Designing a minibinder against oligoribonuclease

The starting design is a helical minibinder of 73 residues, and modelling finds no reliable way to seat it on its target, oligoribonuclease. All structures and binding outcomes here are predictions, with no experimental affinity data behind them.

Target sequence: MLVWIDLEMTGLDPERDVIVEIATLITSDELEIVAEGPDLVIHHPDETLSIMNDYVRNMHETSGLLTEIEQSSLSLEQAGIETLQFIQSHVQEAGSVPLCGNSIGTDRRFLIKAFPEIDNFLHYRCIDVSTIKELARRWNPDVLTNAPKKSGGHRALNDIQESVIELRYYRDHFINSN

Starting binder: MSAEDLLRYAREYARDNDDLIVVLEEAIEKIGTDEELRNLAEIIYFQLKNNDDFDELKEALIKFIKKLIERRR

Here is the predicted structure of the unmutated complex.
Amino acid sequence: MLVWIDLEMTGLDPERDVIVEIATLITSDELEIVAEGPDLVIHHPDETLSIMNDYVRNMHETSGLLTEIEQSSLSLEQAGIETLQFIQSHVQEAGSVPLCGNSIGTDRRFLIKAFPEIDNFLHYRCIDVSTIKELARRWNPDVLTNAPKKSGGHRALNDIQESVIELRYYRDHFINSN
Amino acid sequence: MSAEDLLRYAREYARDNDDLIVVLEEAIEKIGTDEELRNLAEIIYFQLKNNDDFDELKEALIKFIKKLIERRR
Repeated sequence: MLVWIDLEMTGLDPERDVIVEIATLITSDELEIVAEGPDLVIHHPDETLSIMNDYVRNMHETSGLLTEIEQSSLSLEQAGIETLQFIQSHVQEAGSVPLCGNSIGTDRRFLIKAFPEIDNFLHYRCIDVSTIKELARRWNPDVLTNAPKKSGGHRALNDIQESVIELRYYRDHFINSN
Repeated sequence: MSAEDLLRYAREYARDNDDLIVVLEEAIEKIGTDEELRNLAEIIYFQLKNNDDFDELKEALIKFIKKLIERRR
């Protein structure tokens, strides 16, 4: 089992910025979708959201996420509880599965700060699709020219689904190719 | 990795927005307490996550790193 998480945030500093969306996906080790988890939009007071710069605020407006944040009744704490419950419904042993994603450095910093129970449940190792891409660039760059195009979407569940598709591509055309 | 090394990587090796995000994430560690640079970095980061125009964002990132280098002095 692999646990995939993606976040949307108000900025880059976990000490002042907040998570506004969290999505989770469970795959088998063979990258088959086992379960789509909740895509949770988190409510924050207007004061908390006011720290977003104009570009970030406009981006979330354009995606529809800002409206969903304003309409949501879900707290940060409840989002963490629901996400962990979903993960635990598919993964029984703490520390048995890695965190999976694409360029996950910033996301993990926010996860540790906001959802330490989720971070503590996962193994400390990770599977980062960008690492496989970096190896492909060095060892077989032609693989990159045929990689699936990303839609450029900015909703967390959509981004995870695209990352799984990208890793399947590297498995089939870079790692397991003959 | 130095700011000069990051600049070279962005110019010569980065091929898409994912590569630029990696450069930016490392460059952010060098900002310190400079609020203007932090605001610029946040704008570029979210543009990279939201925008698919690689060439424009590559130039924006290069300009940001040059500012980072200049303010180190």

Each design makes substitutions in the working design, the best binder so far, and is compared with it.

Problem. The first design puts arginine in place of Glu35 and tryptophan in place of Arg38, both in the binder's third helix, where neither has a known partner. What happens?

Solution. It is predicted to bind better and becomes the working design. Arg35 forms a salt bridge with the target's Asp13, though it also lies against the like-charged Arg16. Trp38 rests on the target's Leu12 and Asp13. Together they may anchor the helix to this loop.

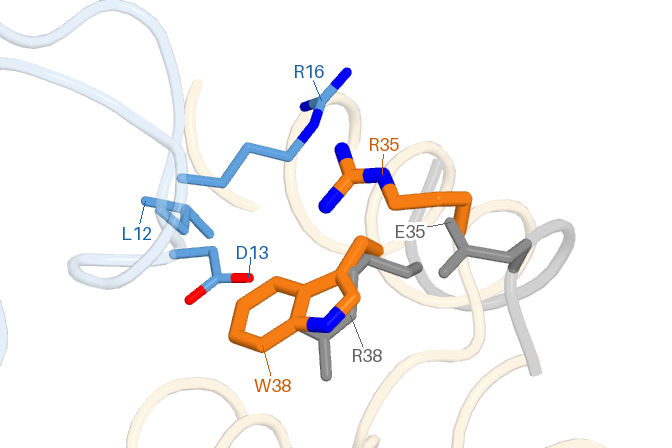
Arg35 and Trp38 beside the target's Leu12, Asp13 and Arg16, with old side chains gray, new ones orange and target residues blue. Only one of the repeated predictions is pictured each time, with dashes for its possible hydrogen bonds; the text follows the consensus of the predictions, so the two can differ.

Problem. Glu42, in the same helix, hydrogen-bonds to the target's Asn53 and Leu12 backbone, near the like-charged Asp17. Phe46 lies against the target's Gly11, Leu12, Tyr55, Val56 and Met59. What about leucine in place of Glu42 and methionine in place of Phe46?

Solution. The pair is expected to reduce affinity sharply and is discarded. No dependable pose remains. Losing the hydrogen bonds, the aromatic ring or both could be responsible.

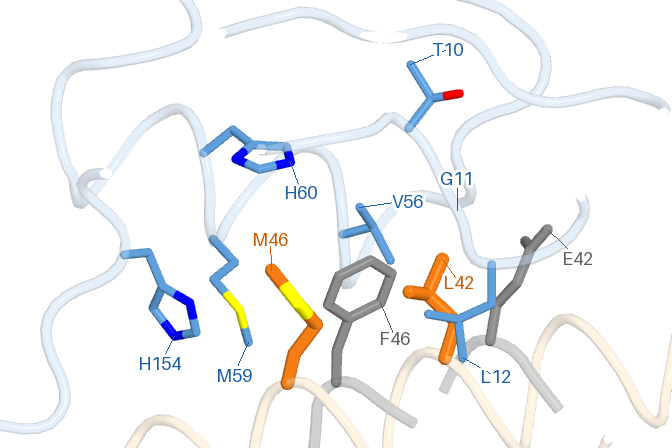
Leu42 and Met46 near the target's Gly11, Leu12, Val56 and Met59.

Problem. Glu25, in the second helix, hydrogen-bonds to the target's Thr106, while Asn50, in the third, leans on the target's His154. How does a design fare with lysine in place of both Glu25 and Glu42, and glycine in place of Asn50?

Solution. It is predicted to bind far worse, with no settled pose, and is dropped. The two charge reversals are plausible culprits, since the target has arginines near both sites.

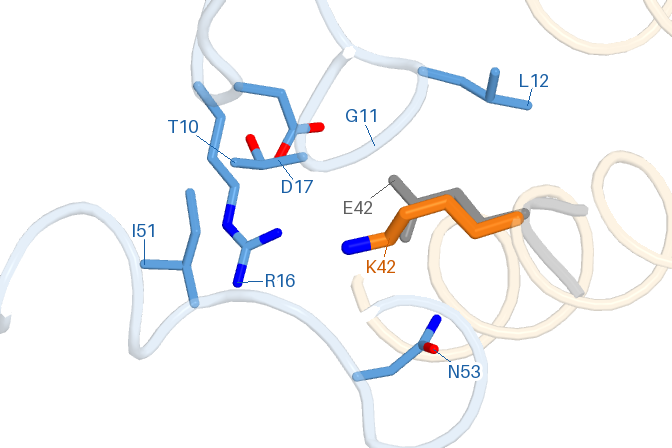
Lys42, overlaid on the earlier pose, near the target's Leu12, Arg16, Asp17 and Asn53.

Problem. Glu29, in the second helix, forms a salt bridge with the target's Arg109. What does the shorter aspartate in place of Glu29 do?

Solution. Predicted binding is about the same, so glutamate stays. Asp29 keeps the bridge, although the binder's Ile28 eases off the target's Leu12. Charge seems to matter more than length here.

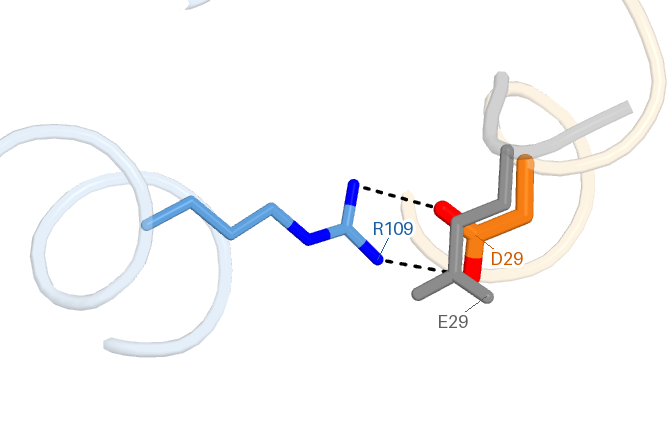
Asp29 and the target's Arg109.

Problem. Asp19, in the second helix, pairs with the target's Arg137 but sits near the target's Glu134, another acid. What follows from glutamine in place of Asp19, with glycine in place of Asn50 beside the target's His154?

Solution. These substitutions are expected to enhance affinity, and both are kept. Gln19 hydrogen-bonds to Glu134 and lies against it and Arg137, while Gly50 only grazes the target. The binder's Tyr45, Phe46 and Lys49 gain contacts with the target's Thr106, Met9 and Asn102, respectively. A neutral amide may suit this patch of mixed charge, though glycine could contribute too.

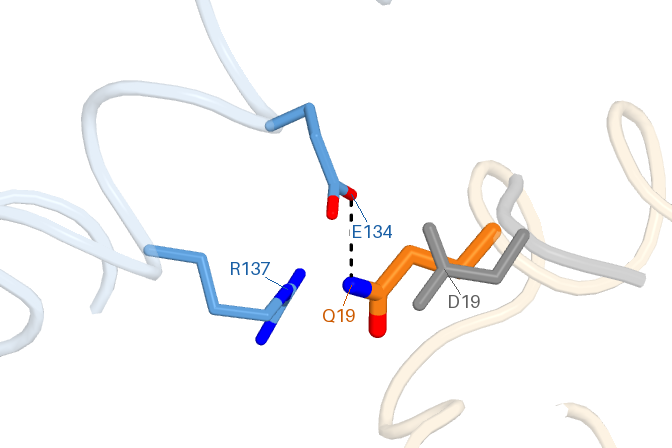
Gln19 with the target's Glu134 and Arg137.

Problem. Asn39, in the third helix, brushes the target's Asn53, Glu42 still sits near the target's Asp17, and the terminal Arg73 has no lasting partner. What comes of aspartate in place of Asn39, alanine in place of Glu42 and glutamine in place of Arg73?

Solution. The result is predicted to bind better and takes over as the working design. Asp39 gains a salt bridge with the target's Arg16 and a backbone hydrogen bond to Asn53, although the binder's Arg35 loses its bridge. Ala42 makes only faint contact, and Gln73 none. Shifting the acid from position 42 to 39 may trade repulsion for attraction.

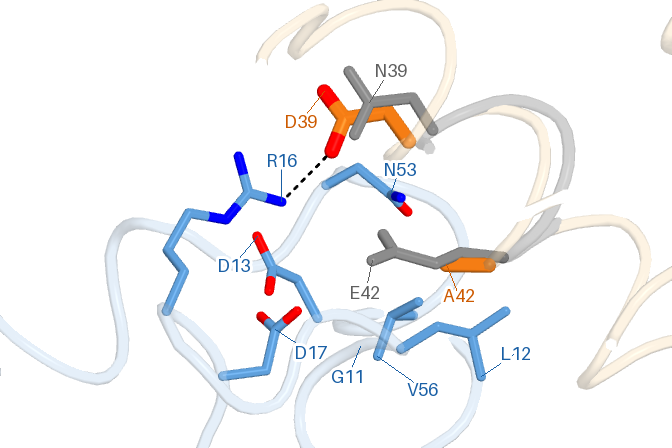
Ala42 and Asp39 near the target's Leu12, Arg16, Asp17 and Asn53.

Problem. The binder's Glu29 and Asp39 pair with the target's Arg109 and Arg16. What is the effect of glutamine in place of Glu29 and leucine in place of Asp39?

Solution. Affinity is expected to fall steeply, and the design, which cannot be placed reliably, is set aside. Neither new side chain can form a salt bridge, a likely cause, but their effects cannot be separated.

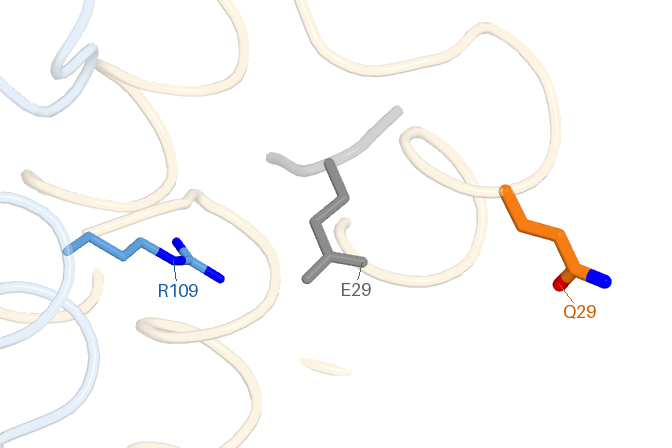
Gln29, overlaid on the earlier pose, with the target's Arg109.

Problem. Ile28, in the second helix, only skims the target's Leu12 and Arg109. How does methionine in place of Ile28 compare?

Solution. It is predicted to bind worse, so isoleucine remains. Met28 settles against Leu12, as do the binder's Ala42 and Phe46. These added contacts do not explain the decline.

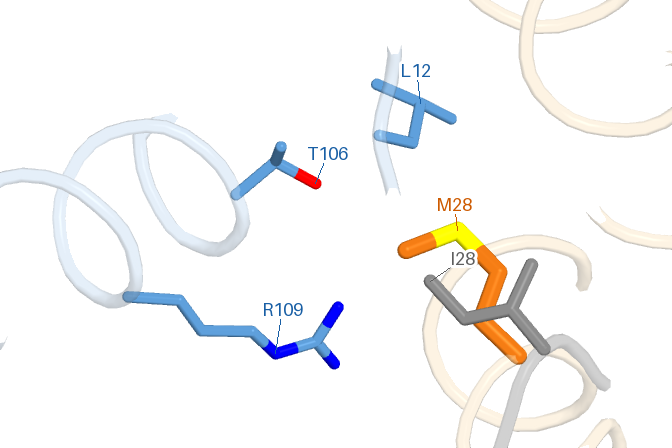
Met28 near the target's Leu12, Thr106 and Arg109.

Problem. Asp18, in the second helix, bridges the target's Lys133 and Lys150 and hydrogen-bonds to its Ser103. What changes with asparagine in place of Asp18?

Solution. This substitution is expected to reduce affinity and is not kept. Asn18 hydrogen-bonds to the target's Glu134 and Ser130 backbone, but both salt bridges vanish, and the binder's Glu25 loses two hydrogen bonds. The paired lysines probably favor a full negative charge.

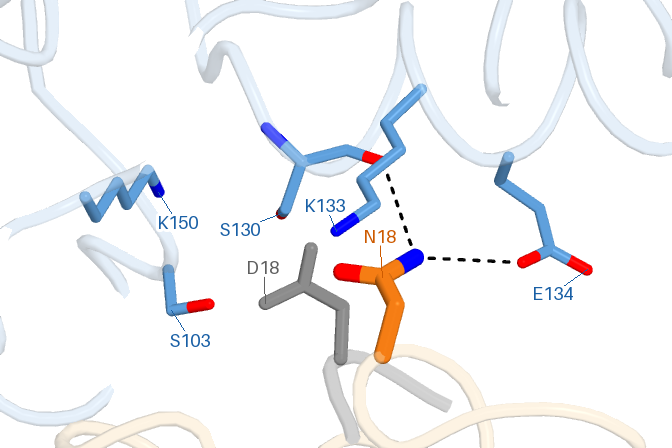
Asn18 among the target's Ser103, Ser130, Lys133, Glu134 and Lys150.

Problem. Glu25 hydrogen-bonds to the target's Thr106 and Arg109, Ile28 skims its Leu12, and Gln47, in the third helix, rests on its Tyr55. What about glutamine in place of Glu25, leucine in place of Ile28 and arginine in place of Gln47?

Solution. Little change in affinity is predicted, and the working design stands. Gln25 hydrogen-bonds to the target's Thr106 and Ser103, Leu28 meets Leu12, and Arg47 stays on Tyr55. The binder's Asp39 loses its bridge. Gains and losses may cancel.

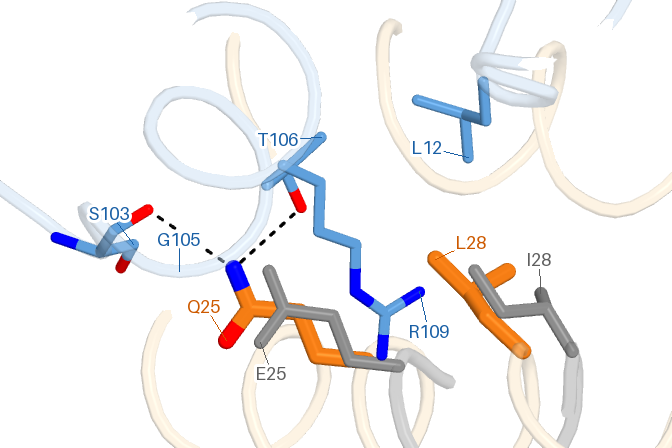
Gln25 and Leu28 near the target's Leu12, Ser103, Thr106 and Arg109.

Problem. Phe46 now nestles against the target's Met9, Val56 and Met59, while Glu25 holds the target's Thr106. How do isoleucine in place of Glu25 and asparagine in place of Phe46 fare?

Solution. The design is predicted to bind worse and is passed over. Ile25 hardly reaches the target, and Asn46 touches Met59 and the target's Tyr55 but loses Met9 and Val56. The binder's Asp39 and Tyr45 also lose contacts. Each substitution looks mismatched: a nonpolar group at a hydrogen-bonding site, and a small amide on a greasy patch.

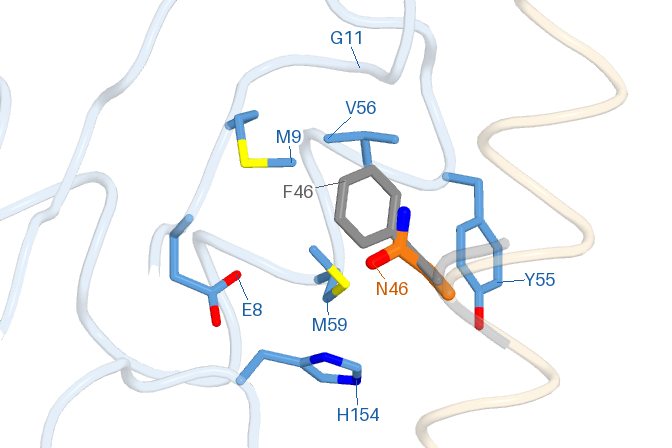
Asn46 near the target's Met9, Tyr55, Val56 and Met59.

Problem. Neither Val23, in the second helix, nor Lys63, in the fourth, steadily touches the target. What results from threonine in place of Val23 and glutamate in place of Lys63?

Solution. Predicted affinity is essentially unchanged, and neither is adopted. Both new residues also stay clear of the target, which probably explains the indifference.

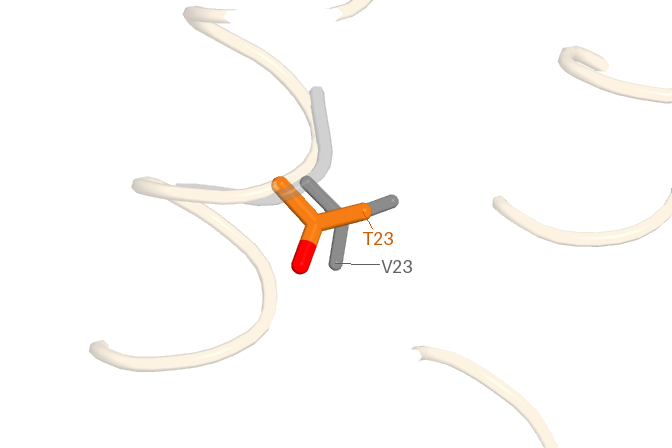
Thr23, with no target residue close enough to draw.

Problem. Arg35 now just brushes the target's Arg16, and Trp38 covers its Leu12 and Asp13. What happens with glutamate in place of Arg35 and serine in place of Trp38?

Solution. A large reduction in affinity is expected, so both are rejected. Glu35 and Ser38 only graze the target's loop, and the binder's Glu25 and Glu29 lose their bonds to the target's Arg109. Losing the broad tryptophan ring is a likely cause, though it is not tested alone.

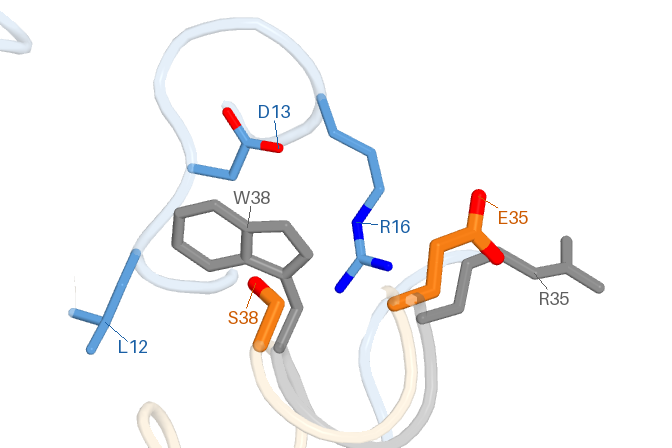
Ser38 and Glu35 beside the target's Leu12, Asp13 and Arg16.

Problem. Glu25 lies on the target's Gly105 and hydrogen-bonds to its Thr106 and Arg109. What does arginine in place of Glu25 do?

Solution. It is predicted to bind much worse, and glutamate is retained. Arg25 makes only glancing contacts and no hydrogen bonds. The site appears to favor a hydrogen-bond acceptor, which glutamate and glutamine supply but arginine, lysine and isoleucine do not.

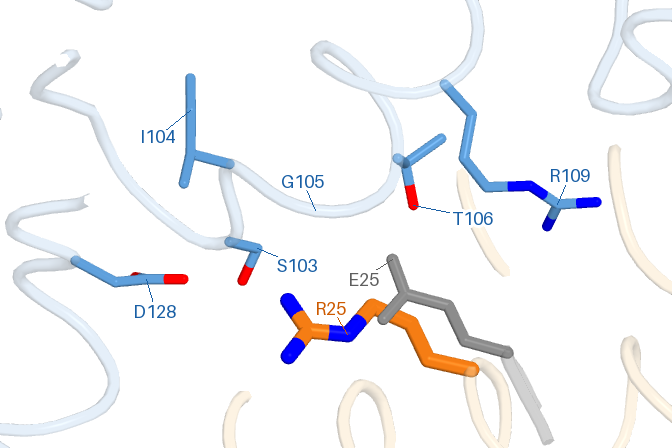
Arg25 near the target's Ser103, Gly105, Thr106, Arg109 and Asp128.

Problem. Gln47 rests on the target's Tyr55. What does arginine in place of Gln47 do by itself?

Solution. It is expected to enhance affinity and joins the working design. Arg47 touches the same tyrosine, so no new partner explains the gain, though its flat, charged tip may suit the aromatic ring. Its earlier companions, Gln25 and Leu28, may have offset this benefit.

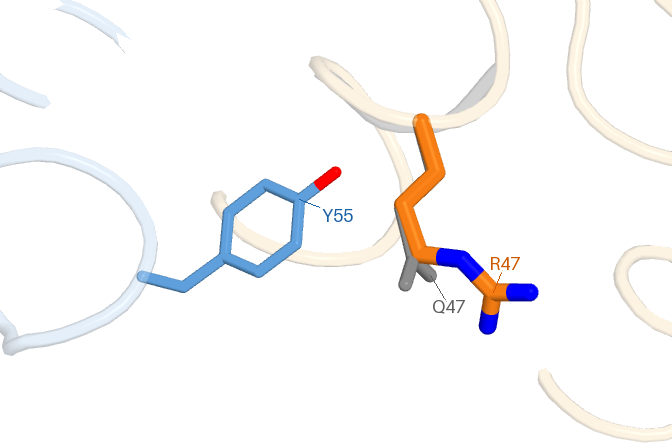
Arg47 with the target's Tyr55.

Problem. Arg35 lies against the target's Arg16, and Lys49, in the third helix, hydrogen-bonds to the backbone of the target's Asn102 and Ser103. What about tyrosine in place of both Arg35 and Lys49?

Solution. Far worse binding is predicted, without a trustworthy pose, and the design is abandoned. A rigid ring probably cannot reproduce lysine's backbone bonds, although Tyr35 may share the blame.

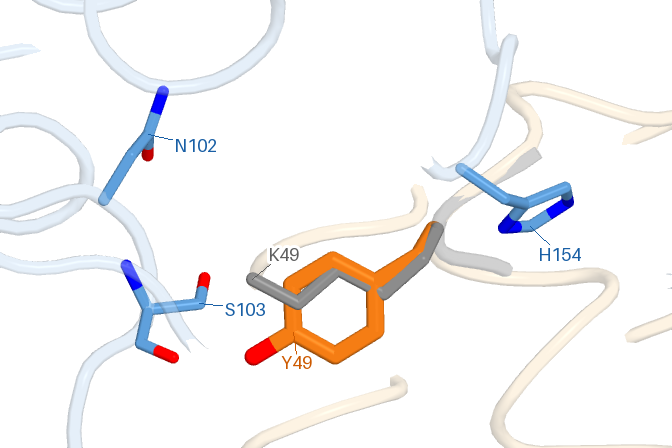
Tyr49, overlaid on the earlier pose, near the target's Asn102, Ser103 and His154.

The best design carries Gln19, Arg35, Trp38, Asp39, Ala42, Arg47, Gly50 and Gln73. It has a confidently modelled interface and is predicted to bind far better than the start.

Final binder: MSAEDLLRYAREYARDNDQLIVVLEEAIEKIGTDRELWDLAAIIYFRLKGNDDFDELKEALIKFIKKLIERRQ

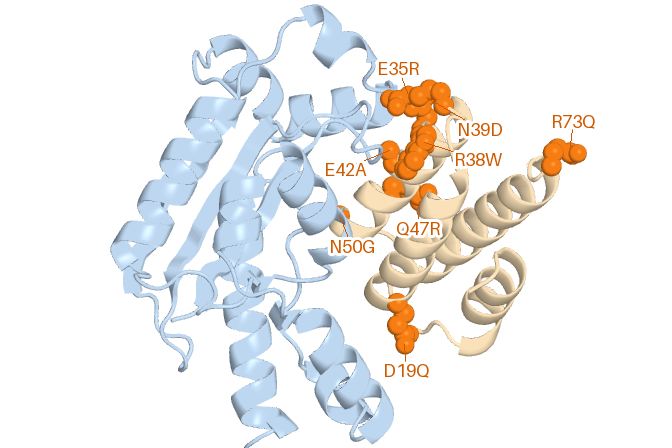
The final complex, with the target pale blue, the binder pale orange and side chains that differ from the start as orange spheres.

The predictions favor a mostly polar second helix on the binder: an acid at 18 for the target's Lys133 and Lys150, an amide at 19 for its Glu134 and Arg137, an acceptor at 25 for its Thr106, and an acid at 29 for its Arg109.

On the third helix, they favor tryptophan at 38 over the target's Leu12, phenylalanine at 46 on its Met9, Val56 and Met59, arginine at 47 on its Tyr55, and lysine at 49 for its Asn102 and Ser103 backbone. Aspartate at 39 with alanine at 42 also fares well. Many of these preferences rest on combined substitutions and remain tentative.

The predictions argue against a positive charge at binder position 25, neutralizing Asp18, removing the acids at 29 and 39 together, shrinking the aromatics at 38 and 46, and adding methionine at 28 merely for more contact.